# Nanobody mutations at the surface of a DUF2441 domain-containing protein

Target sequence: MEQYTTYRVKGKEIGLTFLFKYTLNGDLNGFEVAEGVLEDKQMSWLFSPRFPATESLIKANWINNTDICSKFDISIKPADISFNAMWTIFEYKVGKLEAEKEYKKMKEAEIIECMIAIPGYLKHIRENSIAQIHLCRYISKKRYQDELPTSPKGKNENPLLRNLAYKKTEK

Starting nanobody: EVQLVESGGGLVQTGDSLRLSCAASGSGGNIYVMAWFRQAPGKQRELVARVLRDQSTAYADFAKVRFTISRDTAKQTVYLQMSSLRPEDTAVYYCAVYSRARAYWGQGTQVTVSS

Predicted starting complex, target first:
């Protein structure tokens, strides 16, 4: 289960509520109109260069924008970066106490870095038939900082083939 | 559930042209907006262009002269014609649609422009 930071943009007078969901990398995972229906003028306004396609953009151009904030209340539900969230995305649930001790030593930035790296690590070990290490070792040895090769021959992957069979865009 | 399939990306030279396409399927509902975004590695994803049901368009400043967005309503397909490509246009290009109160995204197609 991926963790998302959700920005809820609720109209003060207008019956519209937007949900913008961003991954830990700040990539937009989802946009939804949770309340109301967009009219043509509102579609033109929203689907323009102001559209916050990354978390950096919503922070830079929406949160402190007086025009937007005069019409909308913006609230933020931070992504769940707790130990239980990390434990869940790691999937190999061995050595919980030791893993939690290592987690408690981490700064917030290290926790985020680790959680971002785990999906790529899992993909790498599955593709290369590598045994998964315990989460406590993954943390203590800083394995989330490894620069993982993309194939047995490393960095010779043809970039034109990248788009042929990906499931990453299902969201 | 709307499904998006992008195609047309590739490796090209500075000054070349390239046409991206994205077909939307799997929805019985109206597609109100079709758009292209792009993201270079380590950079922010940014709107390139969008087109509404009434065929009205809007473009980012960098795209206004060199890129043309269009849609084929019968095929539910959006196109991005890119001309005079430059190395700074190198990015993954993502198709996006707005339908049934949600935005849907394609998996992206790589465009690489060599000098």
């Amino acid at each position: 289960m991926e963790q998302y930071t959700t920005y809820r943009v609720k109209g003060k007078e207008i019956g519209l509520t937007f949900l913008f969901k961003y991954t830990l990398n700040g990539d937009l995972n989802g946009f939804e109109v949770a309340e109301g229906v967009l009219e043509d003028k509102q579609m033109s306004w929203l689907f323009s260069p102001r559209f916050p396609a990354t978390e950096s953009l919503i922070k830079a151009n929406w949160i402190n924008n007086t025009d937007i904030c005069s019409k909308f209340d913006i609230s933020i539900k931070p992504a769940d970066i707790s130990f239980n969230a990390m434990w869940t995305i790691f999937e190999y649930k061995v050595g919980k106490l030791e893993a939690e001790k290592e987690y408690k030593k981490m700064k917030e930035a290290e926790i985020i870095e680790c959680m971002i790296a785990i999906p790529g690590y899992l993909k790498h070990i599955r593709e290369n038939s590598i045994a998964q290490i315990h989460l406590c070792r993954y943390i203590s040895k800083k394995r989330y900082q490894d620069e993982l090769p993309t194939s047995p021959k490393g960095k010779n992957e043809n970039p034109l083939l990248r788009n042929l069979a990906y499931k990453k865009t299902e969201k | 559930e709307v499904q998006l399939v992008e195609s047309g990306g590739g490796l090209v030279q500075t000054g070349d042209s390239l046409r991206l396409s994205c077909a939307a399927s799997g929805s019985g509902g109206n597609i109100y907006v079709m758009a292209w975004f792009r993201q270079a590695p380590g950079k922010q994803r940014e709107l390139v262009a969008r087109v509404l049901r009434d065929q009205s368009t809007a473009y980012a400043d960098f795209a206004k002269v060199r890129f043309t967005i269009s849609r084929d309503t019968a095929k539910q397909t959006v196109y991005l014609q890119m001309s005079s490509l430059r190395p700074e246009d190198t990015a993954v290009y993502y198709c996006a649609v707005y339908s049934r109160a949600r935005a849907y995204w394609g998996q992206g197609t790589q465009v690489t422009v060599s000098s």

The target is a DUF2441 domain-containing protein, possibly just one domain of it. The site includes strand residues Phe31, Glu32 and Val33, helical Met43 and Ser44, and loop residues such as Leu28, Gly36, Leu38, Phe47, Ser48, Pro49 and Phe51. The nanobody binder meets it with all three CDR loops and part of its framework.

All structures and binding outcomes here are computed predictions, and none comes from an assay. Numbering is sequential along each chain and follows no antibody scheme. Every mutation is in the binder, and each design is compared with the parent sequence, meaning the best one so far.

## Design 1

Q: What does Y98L do in CDR3?

A: It underperforms the parent sequence in silico. Binder Tyr98 lies against five target residues: Phe31, Val33, Leu38, Met43 and Phe47. With leucine, no reliable binding arrangement emerges. Leucine is hydrophobic too, but probably lacks the breadth to cover this patch as a ring does.

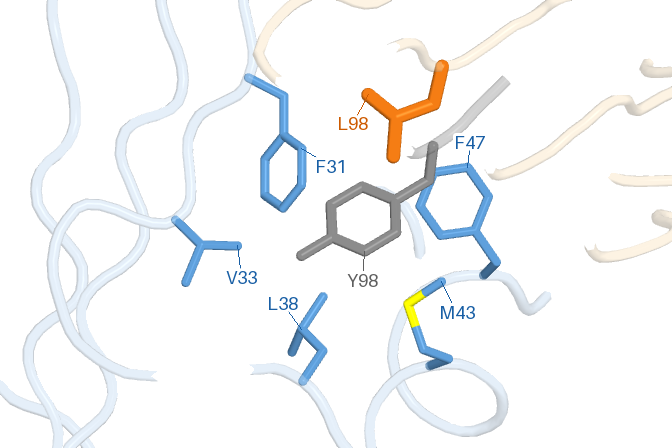
Y98L beside target Phe31, Val33, Leu38, Met43 and Phe47, with the old side chain gray, the new one orange and target residues blue, as in all close-ups. The close-ups each come from a single predicted structure, whose polar contacts are dashed; some don't hold up in repeat predictions, and the text doesn't count them.

## Design 2

Q: How does A101Y, also in CDR3, compare?

A: It scores about level with the parent sequence, which stays. Binder Ala101 makes a backbone-to-backbone hydrogen bond with target Val33. Tyrosine keeps this bond as the pose shifts, but its ring finds no additional contact, so the extra bulk apparently contributes little.

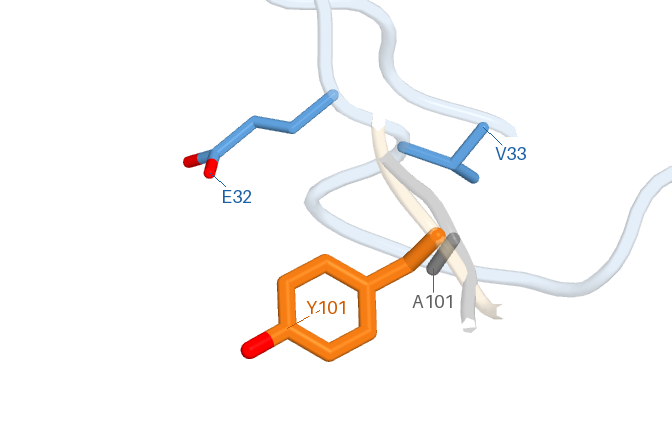
A101Y near target Glu32 and Val33.

## Design 3

Q: What happens with A101K?

A: Predicted affinity is higher, and this becomes the parent sequence. The pose shifts, and binder Lys101 retains the main-chain bond to target Val33 while adding a hydrogen bond to the backbone of target Gly36. A flexible side chain ending in a donor suits an exposed loop carbonyl, which may explain the gain.

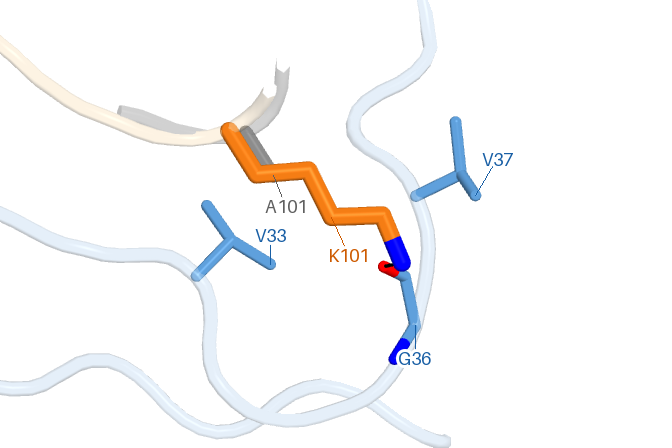
A101K with target Val33, Gly36 and Val37.

## Design 4

Q: How does Y59K+Y98I+K101L fare?

A: It scores far below the parent sequence, and its placement on the target is uncertain. In the parent, CDR2 Tyr59 only grazes target Pro49, Tyr98 covers the hydrophobic patch, and Lys101 bonds to target Val33 and Gly36. Losing the ring at 98 is a plausible cause, given design 1, but leucine also removes the side-chain donor at 101, and the effects cannot be separated.

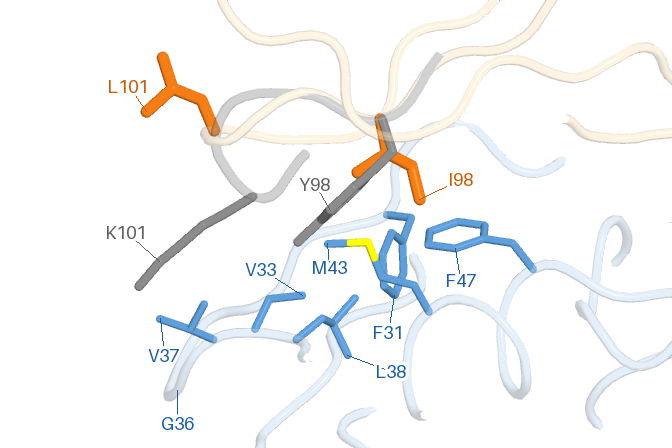
Y98I and K101L overlaid on the parent's pose, near target Phe31, Val33, Gly36, Met43 and Phe47.

## Design 5

Q: What follows from A103L in CDR3?

A: The mutation is computed to be favorable and joins Lys101 in the parent sequence. Binder Ala103 rests against target Phe31 and pairs with its backbone. In a shifted pose, leucine preserves both interactions and also reaches target Phe51. It likely fills nonpolar space between the two rings that a methyl group leaves open.

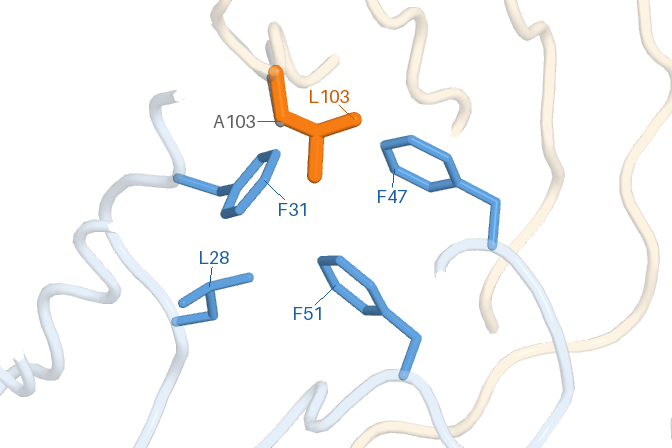
A103L among target Leu28, Phe31, Phe47 and Phe51.

## Design 6

Q: What is the effect of V33I+R50P+L103R?

A: This design is far inferior by the score, and it yields no dependable pose. In the parent, CDR1 Val33 and CDR2 Arg50 both touch target Phe47, and Arg50 hydrogen-bonds to the backbone of target Ser44 and Phe47. Proline cannot donate those bonds, while arginine at 103 brings charge to the spot beside target Phe31 and Phe51. Either could hurt, and V33I cannot be judged separately.

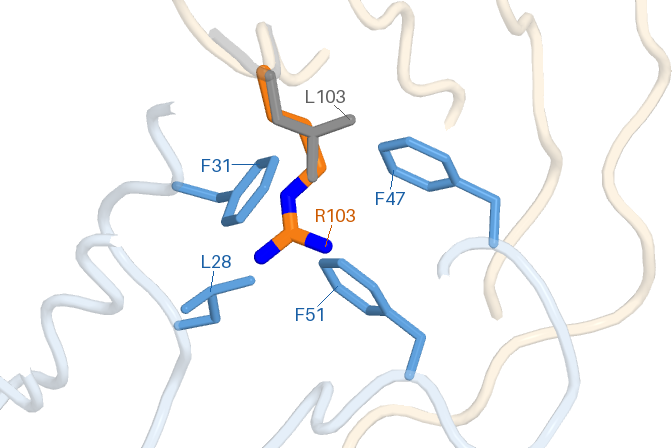
L103R placed on the parent's pose, beside target Leu28, Phe31, Phe47 and Phe51.

## Design 7

Q: Where does V33I+L52D+R102D rank?

A: It falls far below the parent sequence in silico, with no trustworthy model of the complex. The original binder residues Val33, Leu52 (CDR2) and Arg102 (CDR3) contact target Phe47, Ser44 and Glu32, respectively. Aspartate at 102 could repel that glutamate, though the other two mutations may share responsibility.

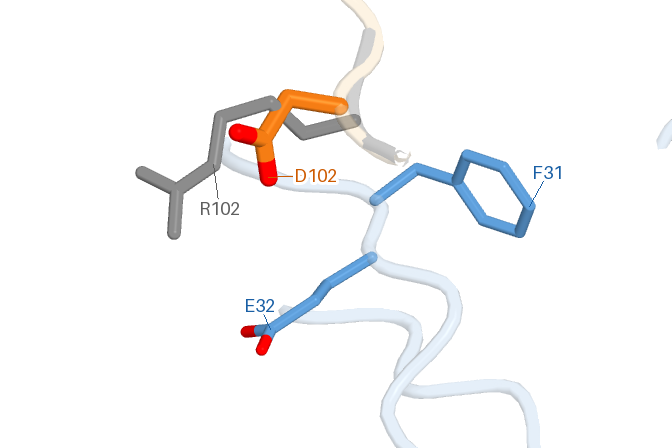
R102D next to target Phe31 and Glu32.

## Design 8

Q: What does K101N change?

A: Predicted affinity is essentially unchanged, so Lys101 stays. Asparagine maintains the main-chain pairing with target Val33 and the bond to the backbone of target Gly36. It adds packing and another hydrogen bond at that valine, without a net gain. A neutral donor seems to serve as well as a charged one.

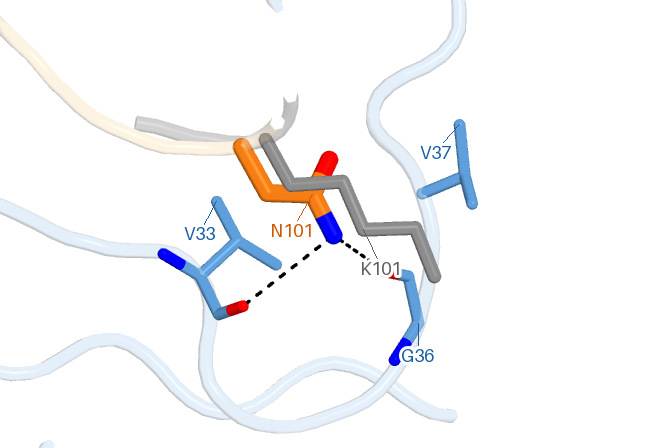
K101N with target Val33, Gly36 and Val37.

## Design 9

Q: How does Y32F in CDR1 perform?

A: It is computed to be roughly neutral and is not carried forward. Tyrosine and phenylalanine at binder position 32 both lean on target Met43. The hydroxyl group, their only difference, appears to matter little here.

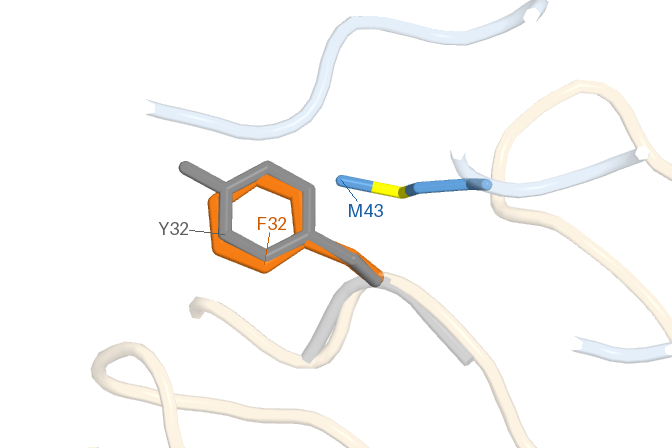
Y32F beside target Met43.

## Design 10

Q: What comes of L103W?

A: It underperforms the parent sequence by a wide margin in silico. Tryptophan keeps leucine's backbone bond to target Phe31 and its packing against Phe31 and Phe51, and reaches target Phe47 as well. However, the pose moves and binder Arg102 loses touch with target Glu32. The indole may be too large to fit without displacing the binder, so an added contact need not be a benefit.

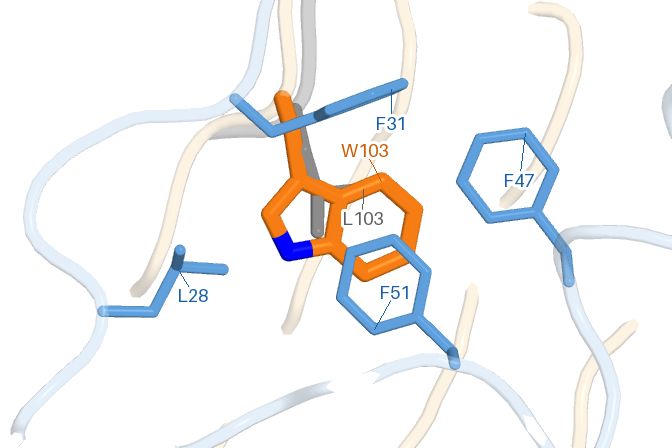
L103W with the old binder overlaid on the new pose, among target Leu28, Phe31, Phe47 and Phe51.

## Design 11

Q: What is the result of V33Y in CDR1?

A: The design is inferior by the score. Tyrosine touches target Phe47, as valine does, but the binder repositions. Its Tyr32 gains contacts with target Ser44 and Phe47, and its Gln44 trades a hydrogen bond to target Ser56 for one to the backbone of Asn25. Framework Phe37 and Leu47 lose their packing with target Phe51 and Ser48, respectively. The larger residue seems to disturb the framework's fit.

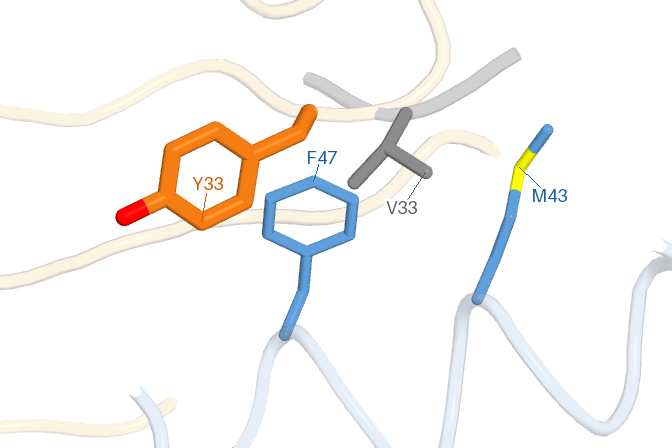
V33Y near target Met43 and Phe47.

## Design 12

Q: How does R50Q in CDR2 compare?

A: Predicted affinity is lower. Binder Arg50 hydrogen-bonds to the backbone of target Ser44 and Phe47. Glutamine retains the bond and packing at Phe47 but swaps Ser44 for Ser48. Elsewhere, binder Arg53 gains a salt bridge to target Asp40, while binder Leu47 leaves target Pro49. Arginine's longer reach and multiple donors may suit these carbonyls better.

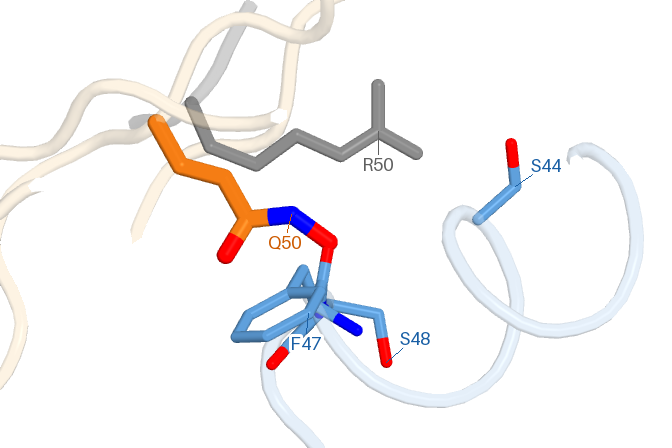
R50Q with target Ser44, Phe47 and Ser48.

## Design 13

Q: What does Y98D do?

A: It is computed to be strongly unfavorable, and no pose can be assigned with confidence. A short, charged side chain replaces the ring that spans target Phe31, Val33, Leu38, Met43 and Phe47. Aspartate would cover less surface and be costly to bury among these nonpolar groups.

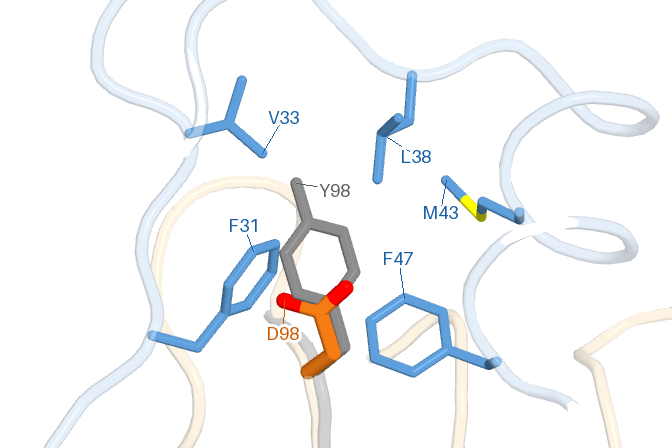
Y98D superimposed on the parent's pose, facing target Phe31, Val33, Leu38, Met43 and Phe47.

## Design 14

Q: How does V33T+R53N+Y98Q score?

A: It scores far below the parent sequence. Binder Thr33 still meets target Phe47, while Asn53 in CDR2 gives up arginine's faint contact with target Asp40. Gln98 touches target Phe31, Met43 and Phe47 but misses Val33 and Leu38. The pose shifts, with binder Leu103 reaching target Phe47 and binder Arg102 leaving target Glu32. Poorer coverage at 98 fits the earlier results, although this design does not isolate it.

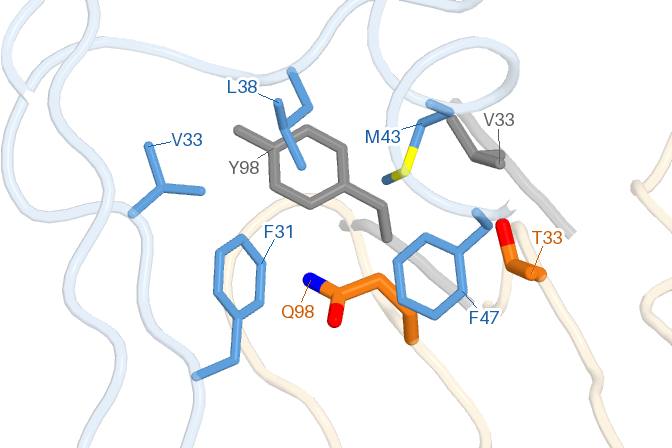
Y98Q and V33T near target Phe31, Val33, Leu38, Met43 and Phe47.

## Design 15

Q: What happens with R50L+R102M+L103V?

A: Predicted affinity is much lower, and the binder's position is unresolved. Leucine at 50 cannot make arginine's hydrogen bonds to target Ser44 and Phe47. Methionine at 102 removes the positive charge beside target Glu32, and valine at 103 may fall short of target Phe51. Any of these could contribute.

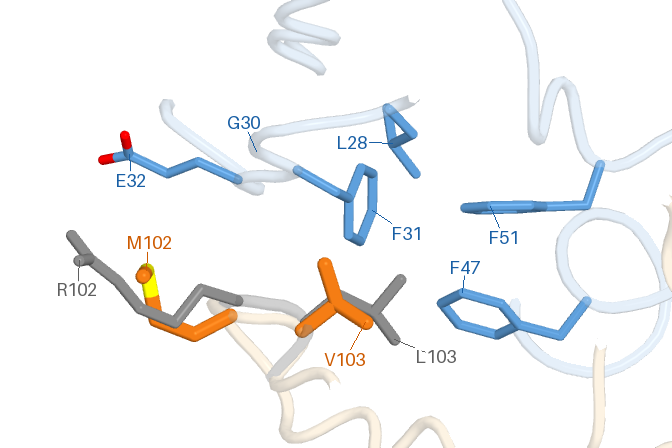
L103V and R102M near target Phe31, Glu32, Phe47 and Phe51.

## Design 16

Q: What is the effect of K101R?

A: The design ties approximately with the parent sequence in silico, and lysine remains. Arginine reproduces lysine's bonds to the backbone of target Val33 and Gly36 and adds another to that valine. As with asparagine, the extra bond brings no clear advantage, suggesting that several donors able to reach Gly36 are interchangeable.

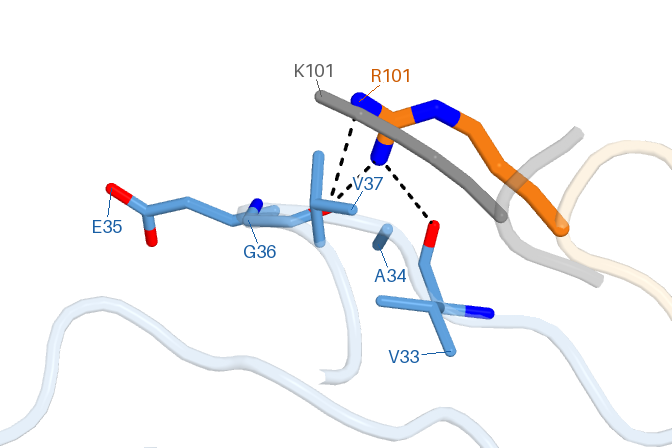
K101R along target Val33, Ala34, Glu35, Gly36 and Val37.

## Design 17

Q: How does V33Y+Y59F+R102I fare?

A: It is markedly inferior by the score. Binder Tyr33 stays against target Phe47, but Phe59 loses tyrosine's light contact with target Pro49. Ile102 only brushes target Phe31 and Glu32, whereas arginine lies against the glutamate. Binder Lys101 gains packing with target Val33, while binder Leu47 separates from target Ser48 and Pro49. V33Y scores below the parent on its own, and the other mutations may deepen the loss.

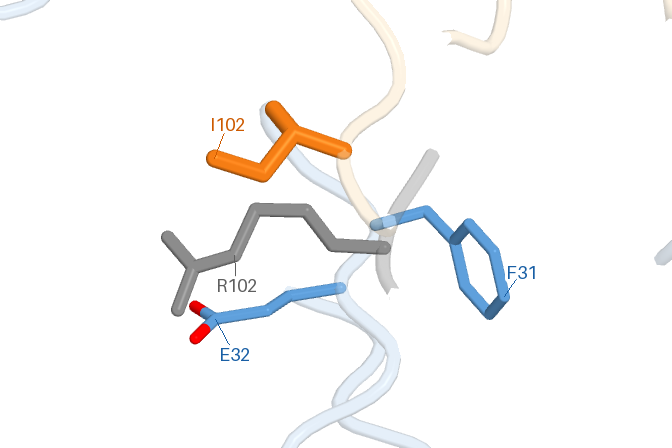
R102I beside target Phe31 and Glu32.

## Design 18

Q: What follows from Y32D+A58L+Y98F?

A: It outperforms the parent sequence in silico, and all three mutations are kept. Binder Asp32 still contacts target Met43, and Phe98 covers the same five target residues as tyrosine. In CDR2, Ala58 has no consistent partner, whereas Leu58 packs against target Ser48 and Pro49. Binder Val33 and Lys101 also gain packing with target Met43 and Val33, respectively, and framework Trp105 bonds to the backbone of target Leu28. The added leucine surface and a less polar ring at 98 are plausible benefits, but no mutation can be credited individually.

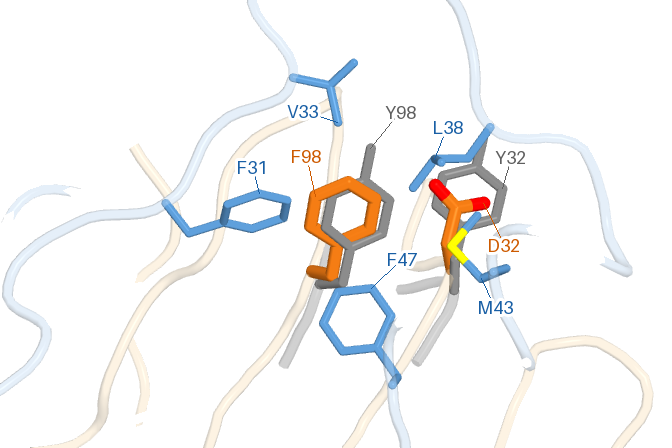
Y98F and Y32D with target Phe31, Val33, Leu38, Met43 and Phe47.

## The resulting nanobody

Design 18 is the best overall. It carries Y32D+A58L+Y98F+A101K+A103L, scores far above the starting nanobody, and has a confidently predicted interface.

Final sequence: EVQLVESGGGLVQTGDSLRLSCAASGSGGNIDVMAWFRQAPGKQRELVARVLRDQSTLYADFAKVRFTISRDTAKQTVYLQMSSLRPEDTAVYYCAVFSRKRLYWGQGTQVTVSS

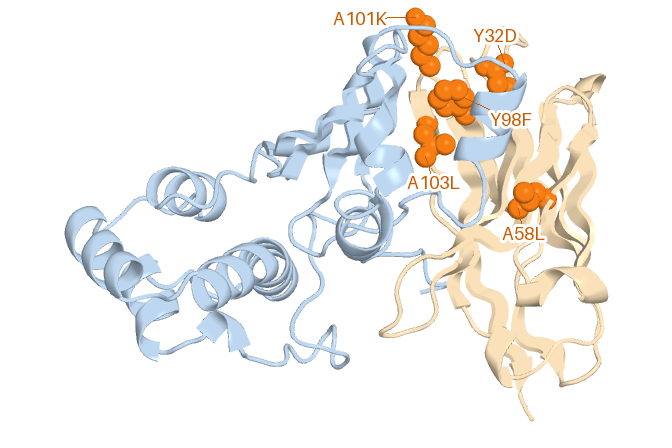
The whole final complex, with the target pale blue, the binder pale orange and side chains that differ from the start as orange spheres.

## What this target wants from a binder

The predictions favor an aromatic ring, phenylalanine or tyrosine, at binder position 98 to cover target Phe31, Val33, Leu38, Met43 and Phe47. Every design with a nonaromatic residue there scores below its parent.

Further along CDR3, they favor backbone pairing from binder positions 101 and 103 to target Val33 and Phe31. Position 101 does best with a donor that reaches target Gly36, whether lysine, asparagine or arginine. Position 103 prefers the intermediate size of leucine to alanine or tryptophan. Arg102 forms a salt bridge with target Glu32 in the final model, though its replacements are tested only in combinations.

Around target Phe47, the predictions favor a compact valine at binder position 33 and arginine at 50 for bonding to the target backbone. Position 32 appears more tolerant. Leu58 joins framework Leu47 against target Ser48 and Pro49, although its own contribution is unproven. Framework Phe37, Gln44 and Trp105 extend the interface.

The models argue against losing the ring at 98, placing bulky aromatics at 33 or 103, and shortening Arg50. An added contact is a poor bargain when it costs the fit elsewhere.